An arginine on a helix of the target, an antibiotic biosynthesis monooxygenase from Nitrososphaeria, stood out at this site, where the starting 92-residue minibinder met it with both acidic and hydrophobic side chains. Every structure and effect reported here was computed, not measured.

Target sequence: MEKTNENSSFRVLATLEAKSESRQELMDFLVSLVIPARKEEGNISYDLYRSTQNPNEFLFDEVWRTKGDFDRHYDSLKSQNNRERVRGLLAKPLEINTYLRVTE

Starting binder: SEFFDALLAAYGGEARKEIREFQKQFDKINRQLDKLEEEQHELLSKRADNPADDGAPEFRRKFREIKEKMMPLYKEYDELRARLDKFLEENQ

Here is the predicted structure of the unmutated complex.
């Protein structure tokens, strides 16, 4: 039996675009976030993708049991070291989109 | 930041004073971006709590306005970093 939490879960898509000269450094940092995020309470999945169309673009596809679980994750990422480090590597502000599931 | 701590330890005299001025300018930009990111998260959170269709245009307008305020700050950040890098090269 599949968990009902996955069907009522909170999905987040976060798009990041690196400066060309910082692409590898950004990717290495983003990869380092994956395993710790998957261990956080309420994380259902946490995956990083690289765009096939723009090599500087990355996508996090995150699924959380609740919005509150995502909010705690967001708060944990707000440390000055993480935010300021990432800002220097990005070509523009990251994009965050959230989604509610409409299919089973 | 660890980056500026290392720079301030490595330089003295007038160079250290200039690096402190750079640090203050980065801190100002970072505080502005911190505030805008918090506003964006609050807007997303409120939208997710009540995603009625008739609220979508106002949400989209406000979300775009926050992003438009962030864009020039990213440009300022890049320009300031380039000025710092040039200063450091000249004072090695």

That arginine was target R87. Binder helix 2 ran past it and target R83, while helix 3 covered the target loop from L90 to L94. Substitutions always refer to the binder, and the starting design served as the first lead.

The first design carried L44→H + K67→D. L44, in helix 2, had packed against target I96, and K67, in helix 3, had formed a salt bridge with target E95. The pair seemed unfavorable to predicted binding. H44 hydrogen-bonded to the target I96 backbone, but D67 made no stable contact, plausibly because an acid cannot pair with a glutamate.

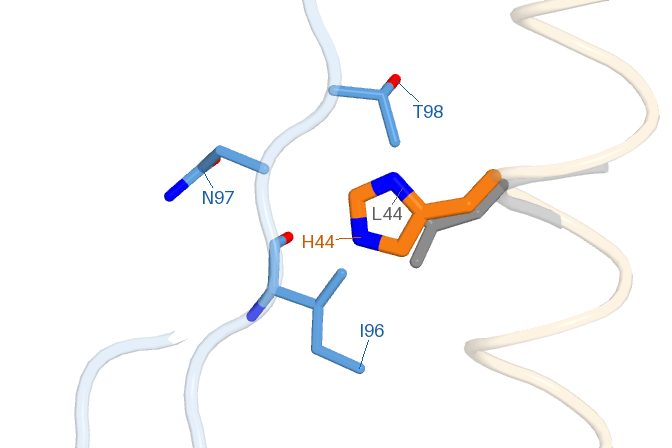
L44→H near target I96, N97 and T98, with the old side chain gray, the new one orange and target residues blue. Only one of the repeated predictions is pictured each time, with dashes for its possible hydrogen bonds; only those that persist from model to model count as bonds in the text.

K67→Y + Y74→F altered that same lysine and a helix 3 tyrosine lying against target R87, L90, K92 and P93. The computed call was neutral. Y67 packed on target P93 and hydrogen-bonded to E95, while F74 kept the loop contacts but lost target R87. The hydroxyl at 74 therefore looked dispensable.

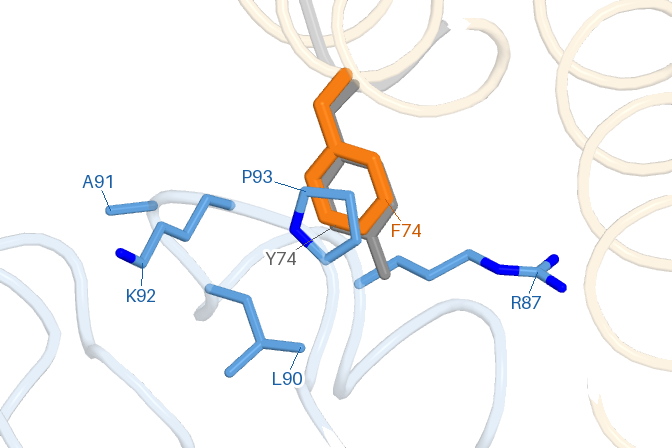
Y74→F with target R87 and L90 through P93.

L33→V + M70→R replaced a helix 2 leucine touching target R87 and a helix 3 methionine touching target P93. In this binder, they sharply reduced predicted binding. No reliable pose emerged, so lost hydrophobic packing was only a possible cause.

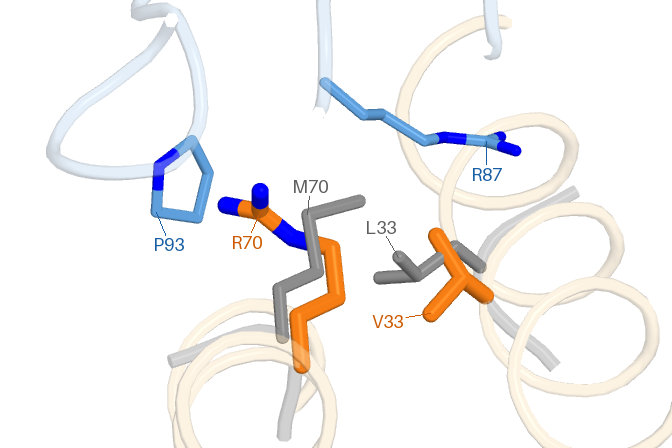
M70→R and L33→V laid onto the earlier pose, beside target R87 and P93.

K67→R + D78→N changed the helix 3 residues that formed salt bridges with target E95 and K19, respectively. Compared with the current lead, the design showed a gain in predicted affinity and replaced it. R67 hydrogen-bonded to the backbone of target P93 and L94, and N78 to that of target L90. Gripping the loop's backbone may have been worth more than exposed charge pairs, though neither substitution was tested alone.

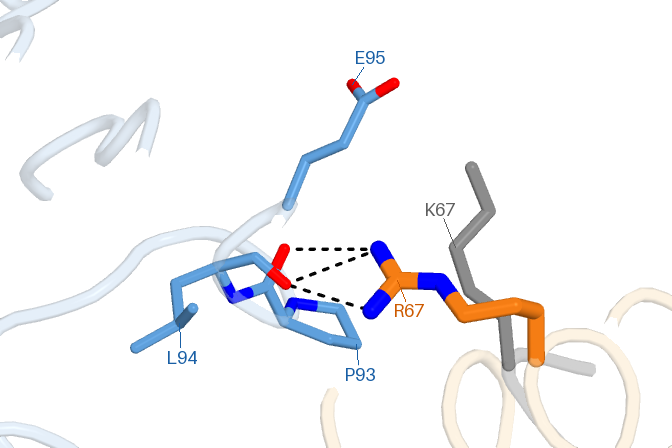
K67→R beside target P93, L94 and E95.

In L44→N + S45→G + P51→K, the leucine had rested on target I96, the serine had hydrogen-bonded to target K67 and D71, and the loop proline had grazed target L100. The set appeared unfavorable to modelled binding. N44 bonded to the target I96 backbone, G45 lost the serine's bonds, and binder D49 lost its salt bridge to target K67. As with histidine, a polar residue at 44 may have been a poor trade for hydrophobic packing.

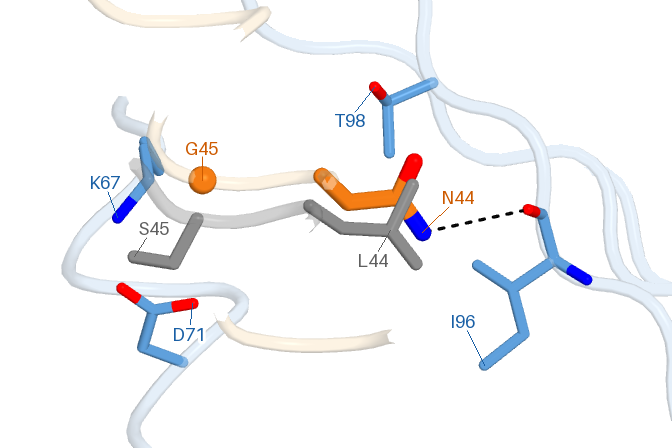
L44→N and S45→G with target K67, D71, I96 and T98.

D34→Y + S45→K + Y74→L changed a helix 2 aspartate paired with target R83 and R87, the hydrogen-bonding serine and the tyrosine on the target loop. The computed verdict was strongly unfavorable. L74 kept the same partners, but Y34 traded the salt bridges for packing and a hydrogen bond to target E84, and K45 merely packed on target D71. Lost polar pairing was a likely contributor.

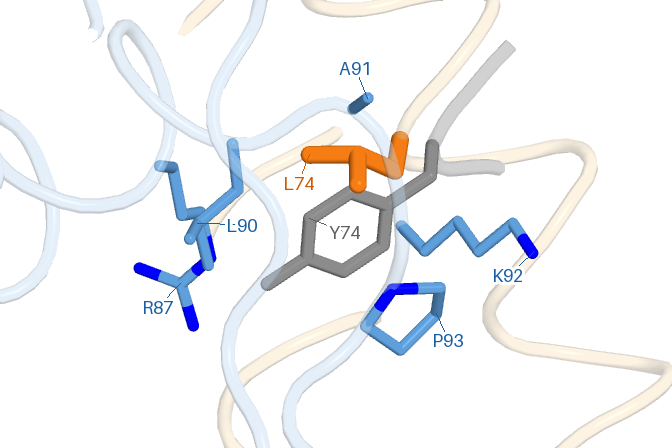
Y74→L against target R87 and L90 through P93.

Next came E37→K + F63→L + N78→Q. E37, in helix 2, had bridged target R83 and R87; in helix 3, F63 had brushed target I96 and N78 had touched target K19 and L90. Together they greatly reduced predicted binding, leaving no dependable pose. A lysine facing the arginines would be expected to repel them.

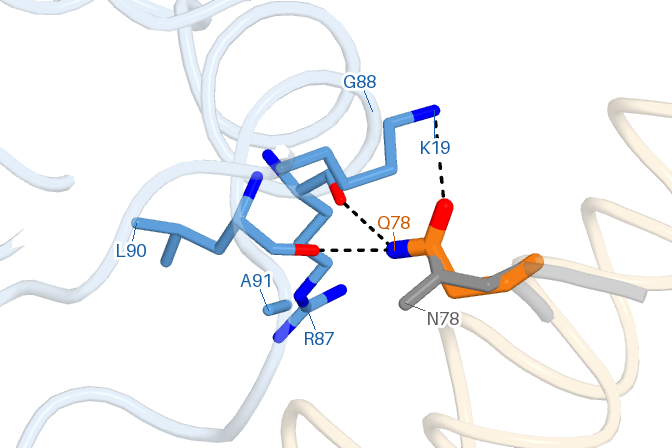
N78→Q near target K19, R87, G88, L90 and A91.

F3→L + P72→A + E76→Q involved one position in helix 1 and two in helix 3, none in steady contact with the target. This design showed higher predicted affinity than the current lead and was carried forward. The new residues made no steady contacts either, but binder E38 now engaged target Y74, binder H41 packed on target F70, and N78 lost its bond to target L90. The contacts did not establish a cause, although removing a proline may have steadied helix 3.

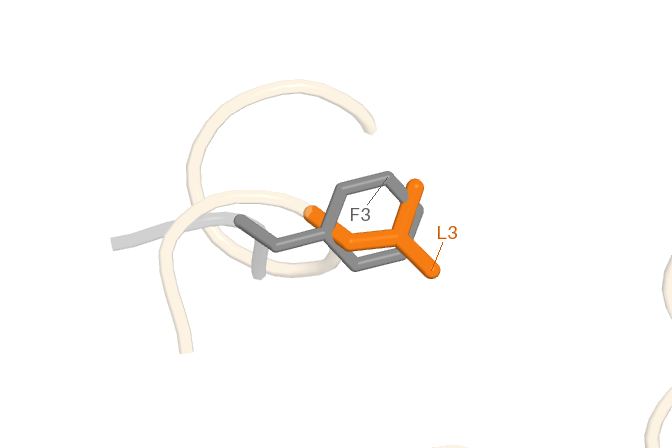
F3→L, with no target residue close enough to be drawn.

Q40→M + S45→G + M71→V changed a helix 2 glutamine skimming target I96, the serine bonded to target K67 and D71, and a helix 3 methionine on target K92 and P93. The combination seemed inconsequential for predicted binding. M40 made no steady contact, G45 lost the hydrogen bonds and V71 kept only target P93. Binder E38 also lost contacts, perhaps offset by binder F63 and R67 packing on target E95. The serine thus appeared nonessential.

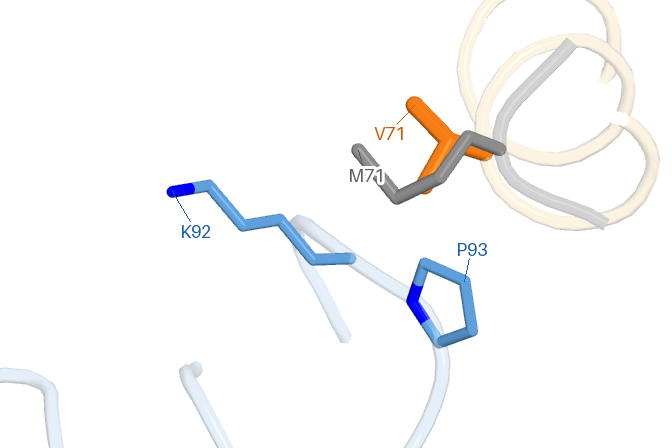
M71→V beside target K92 and P93.

N30→D + D34→E concerned helix 2, where N30 had packed on target E84 and hydrogen-bonded to R87, and D34 had paired with both target arginines. The computed call was unfavorable. D30 gained a salt bridge to target R87 but sat near the like-charged E84, while E34 hardly reached R87. Keeping the charge at 34 was apparently insufficient when the length changed.

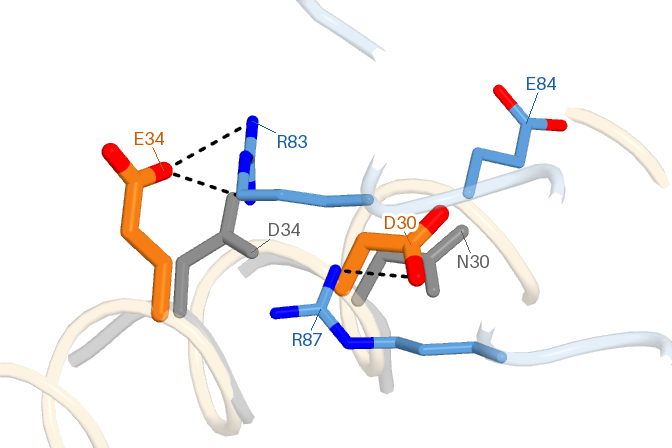
N30→D and D34→E facing target R83, E84 and R87.

E37→Y + E38→L + S45→T replaced the glutamate bridging target R83 and R87, its neighbor contacting target Y74, K78 and R83, and the serine bonded to target K67 and D71. Predicted binding fell steeply. Y37 bonded to the target L94 backbone, L38 made no steady contact and T45 retained target K67. The target's basic patch had lost acidic partners, which probably mattered most.

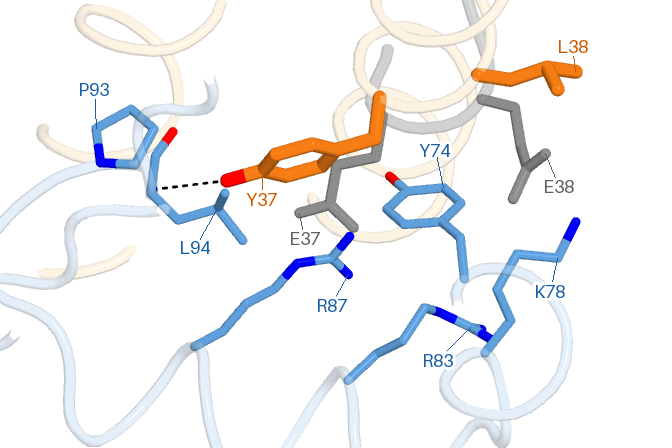
E37→Y and E38→L with target Y74, K78, R83, R87, P93 and L94.

D34→E + N78→F revisited the aspartate between target R83 and R87 and the asparagine, by then bonded to the target A91 backbone. Relative to the current lead, the design lost predicted affinity. F78 packed on target K19 and A91 without that bond. E34 again formed no salt bridge, suggesting that the shorter acid fitted better.

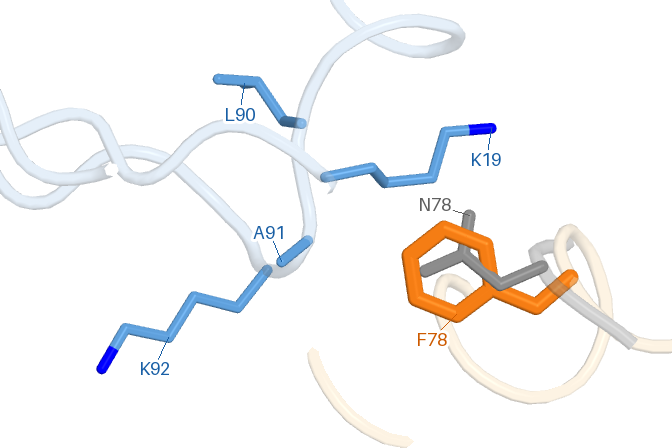
N78→F near target K19, L90, A91 and K92.

E37→T + Y74→Q + Y77→A removed the arginine-bridging glutamate, the tyrosine on the target loop and a helix 3 tyrosine lying on target R87 and G88. The set looked highly unfavorable to modelled binding. The binder adopted a different pose, with T37 on target P36, Q74 on target R38 and A77 free. Losing the acid and both rings together probably unseated it.

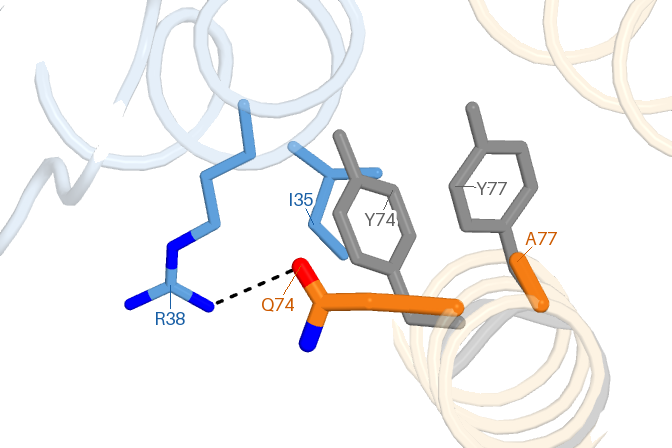
Y74→Q and Y77→A near target I35 and R38, with the old binder laid onto the new pose.

L33→F + Q40→Y + A48→E enlarged helix 2 residues that had touched target R87, I96 (faintly), and F10 and K67, respectively. The computed assessment was strongly unfavorable. All kept their partners and Y40 added a backbone bond to target I96, but binder E38 lost contacts with target Y74 and K78. The added bulk may have shifted the helix, though the contacts did not explain so large a drop.

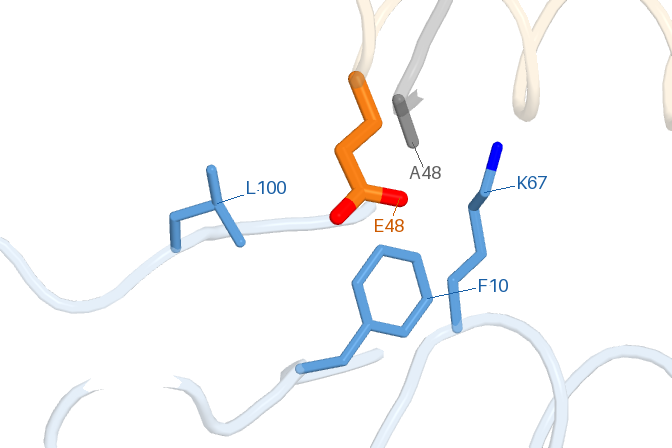
A48→E with target F10, K67 and L100.

S1→E + E38→V + R67→F changed the terminal serine grazing target E84, the glutamate on target Y74, K78 and R83, and the arginine bonded to the target P93 and L94 backbone. They reduced predicted binding. E1 brought a like charge near target E84, V38 scarcely touched target K78, and F67 only packed on target P93. Each change could have cost something.

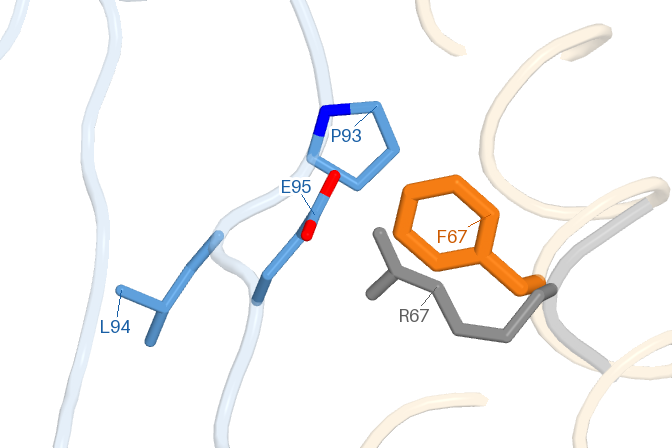
R67→F beside target P93, L94 and E95.

In E37→D + S45→A + Y77→R, the old residues had contacted target R83 and R87, K67 and D71, and R87 and G88, respectively. Against the current lead, the design showed a large loss of predicted affinity. D37 formed no salt bridges, presumably being too short, and A45 lost the hydrogen bonds. R77 still packed on target R87 but placed positive charge near target K19.

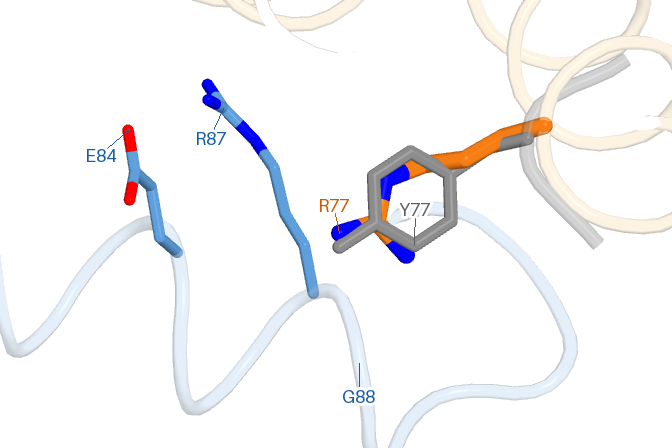
Y77→R with target E84, R87 and G88.

L44→Y + R67→H + R81→K replaced the leucine on target I96, the backbone-binding arginine and a helix 3 arginine that brushed target K19. The set seemed unfavorable to predicted binding. Y44 spread across target F70, I96 and T98, H67 packed on target E95 without the backbone bonds, and K81 changed little. Broader packing apparently did not make up for those bonds and for binder E38 losing contact with target Y74.

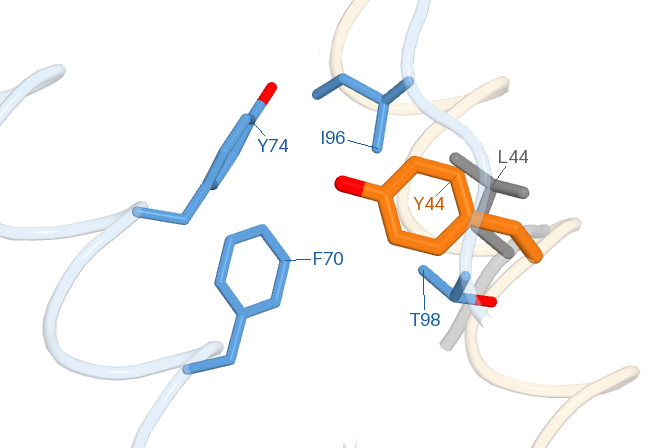
L44→Y among target F70, Y74, I96 and T98.

The best design overall carried F3→L + K67→R + P72→A + E76→Q + D78→N. It had a confidently modelled interface and better predicted binding than the start.

Final binder: SELFDALLAAYGGEARKEIREFQKQFDKINRQLDKLEEEQHELLSKRADNPADDGAPEFRRKFREIREKMMALYKQYNELRARLDKFLEENQ

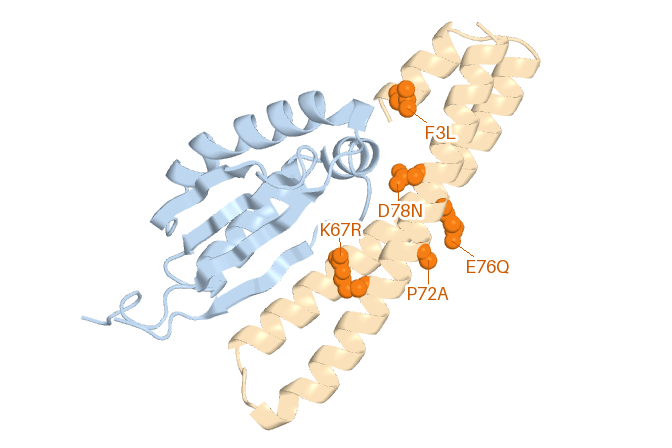
The final complex, with the target pale blue, the binder pale orange and side chains that differ from the start as orange spheres.

The predictions favored acids of the right length facing target R83, R87 and K78: aspartate at binder position 34 and glutamate at 37 and 38. Every design that replaced E37 fared far worse, although always alongside other substitutions. They also favored hydrophobic packing from binder L33 and Y77 on target R87, L44 on target I96, and M70 and an aromatic residue at 74 on the target loop around P93. Binder R67 and N78 suited that loop as hydrogen-bond donors to its backbone, and H41 lay against target F70, D71 and Y74. Binder positions 40, 45 and 71 tolerated some change. The predictions argued against added acids near target E84, positive charge facing the target's arginines or K19, polar residues at binder position 44, and bulky aromatic additions along helix 2.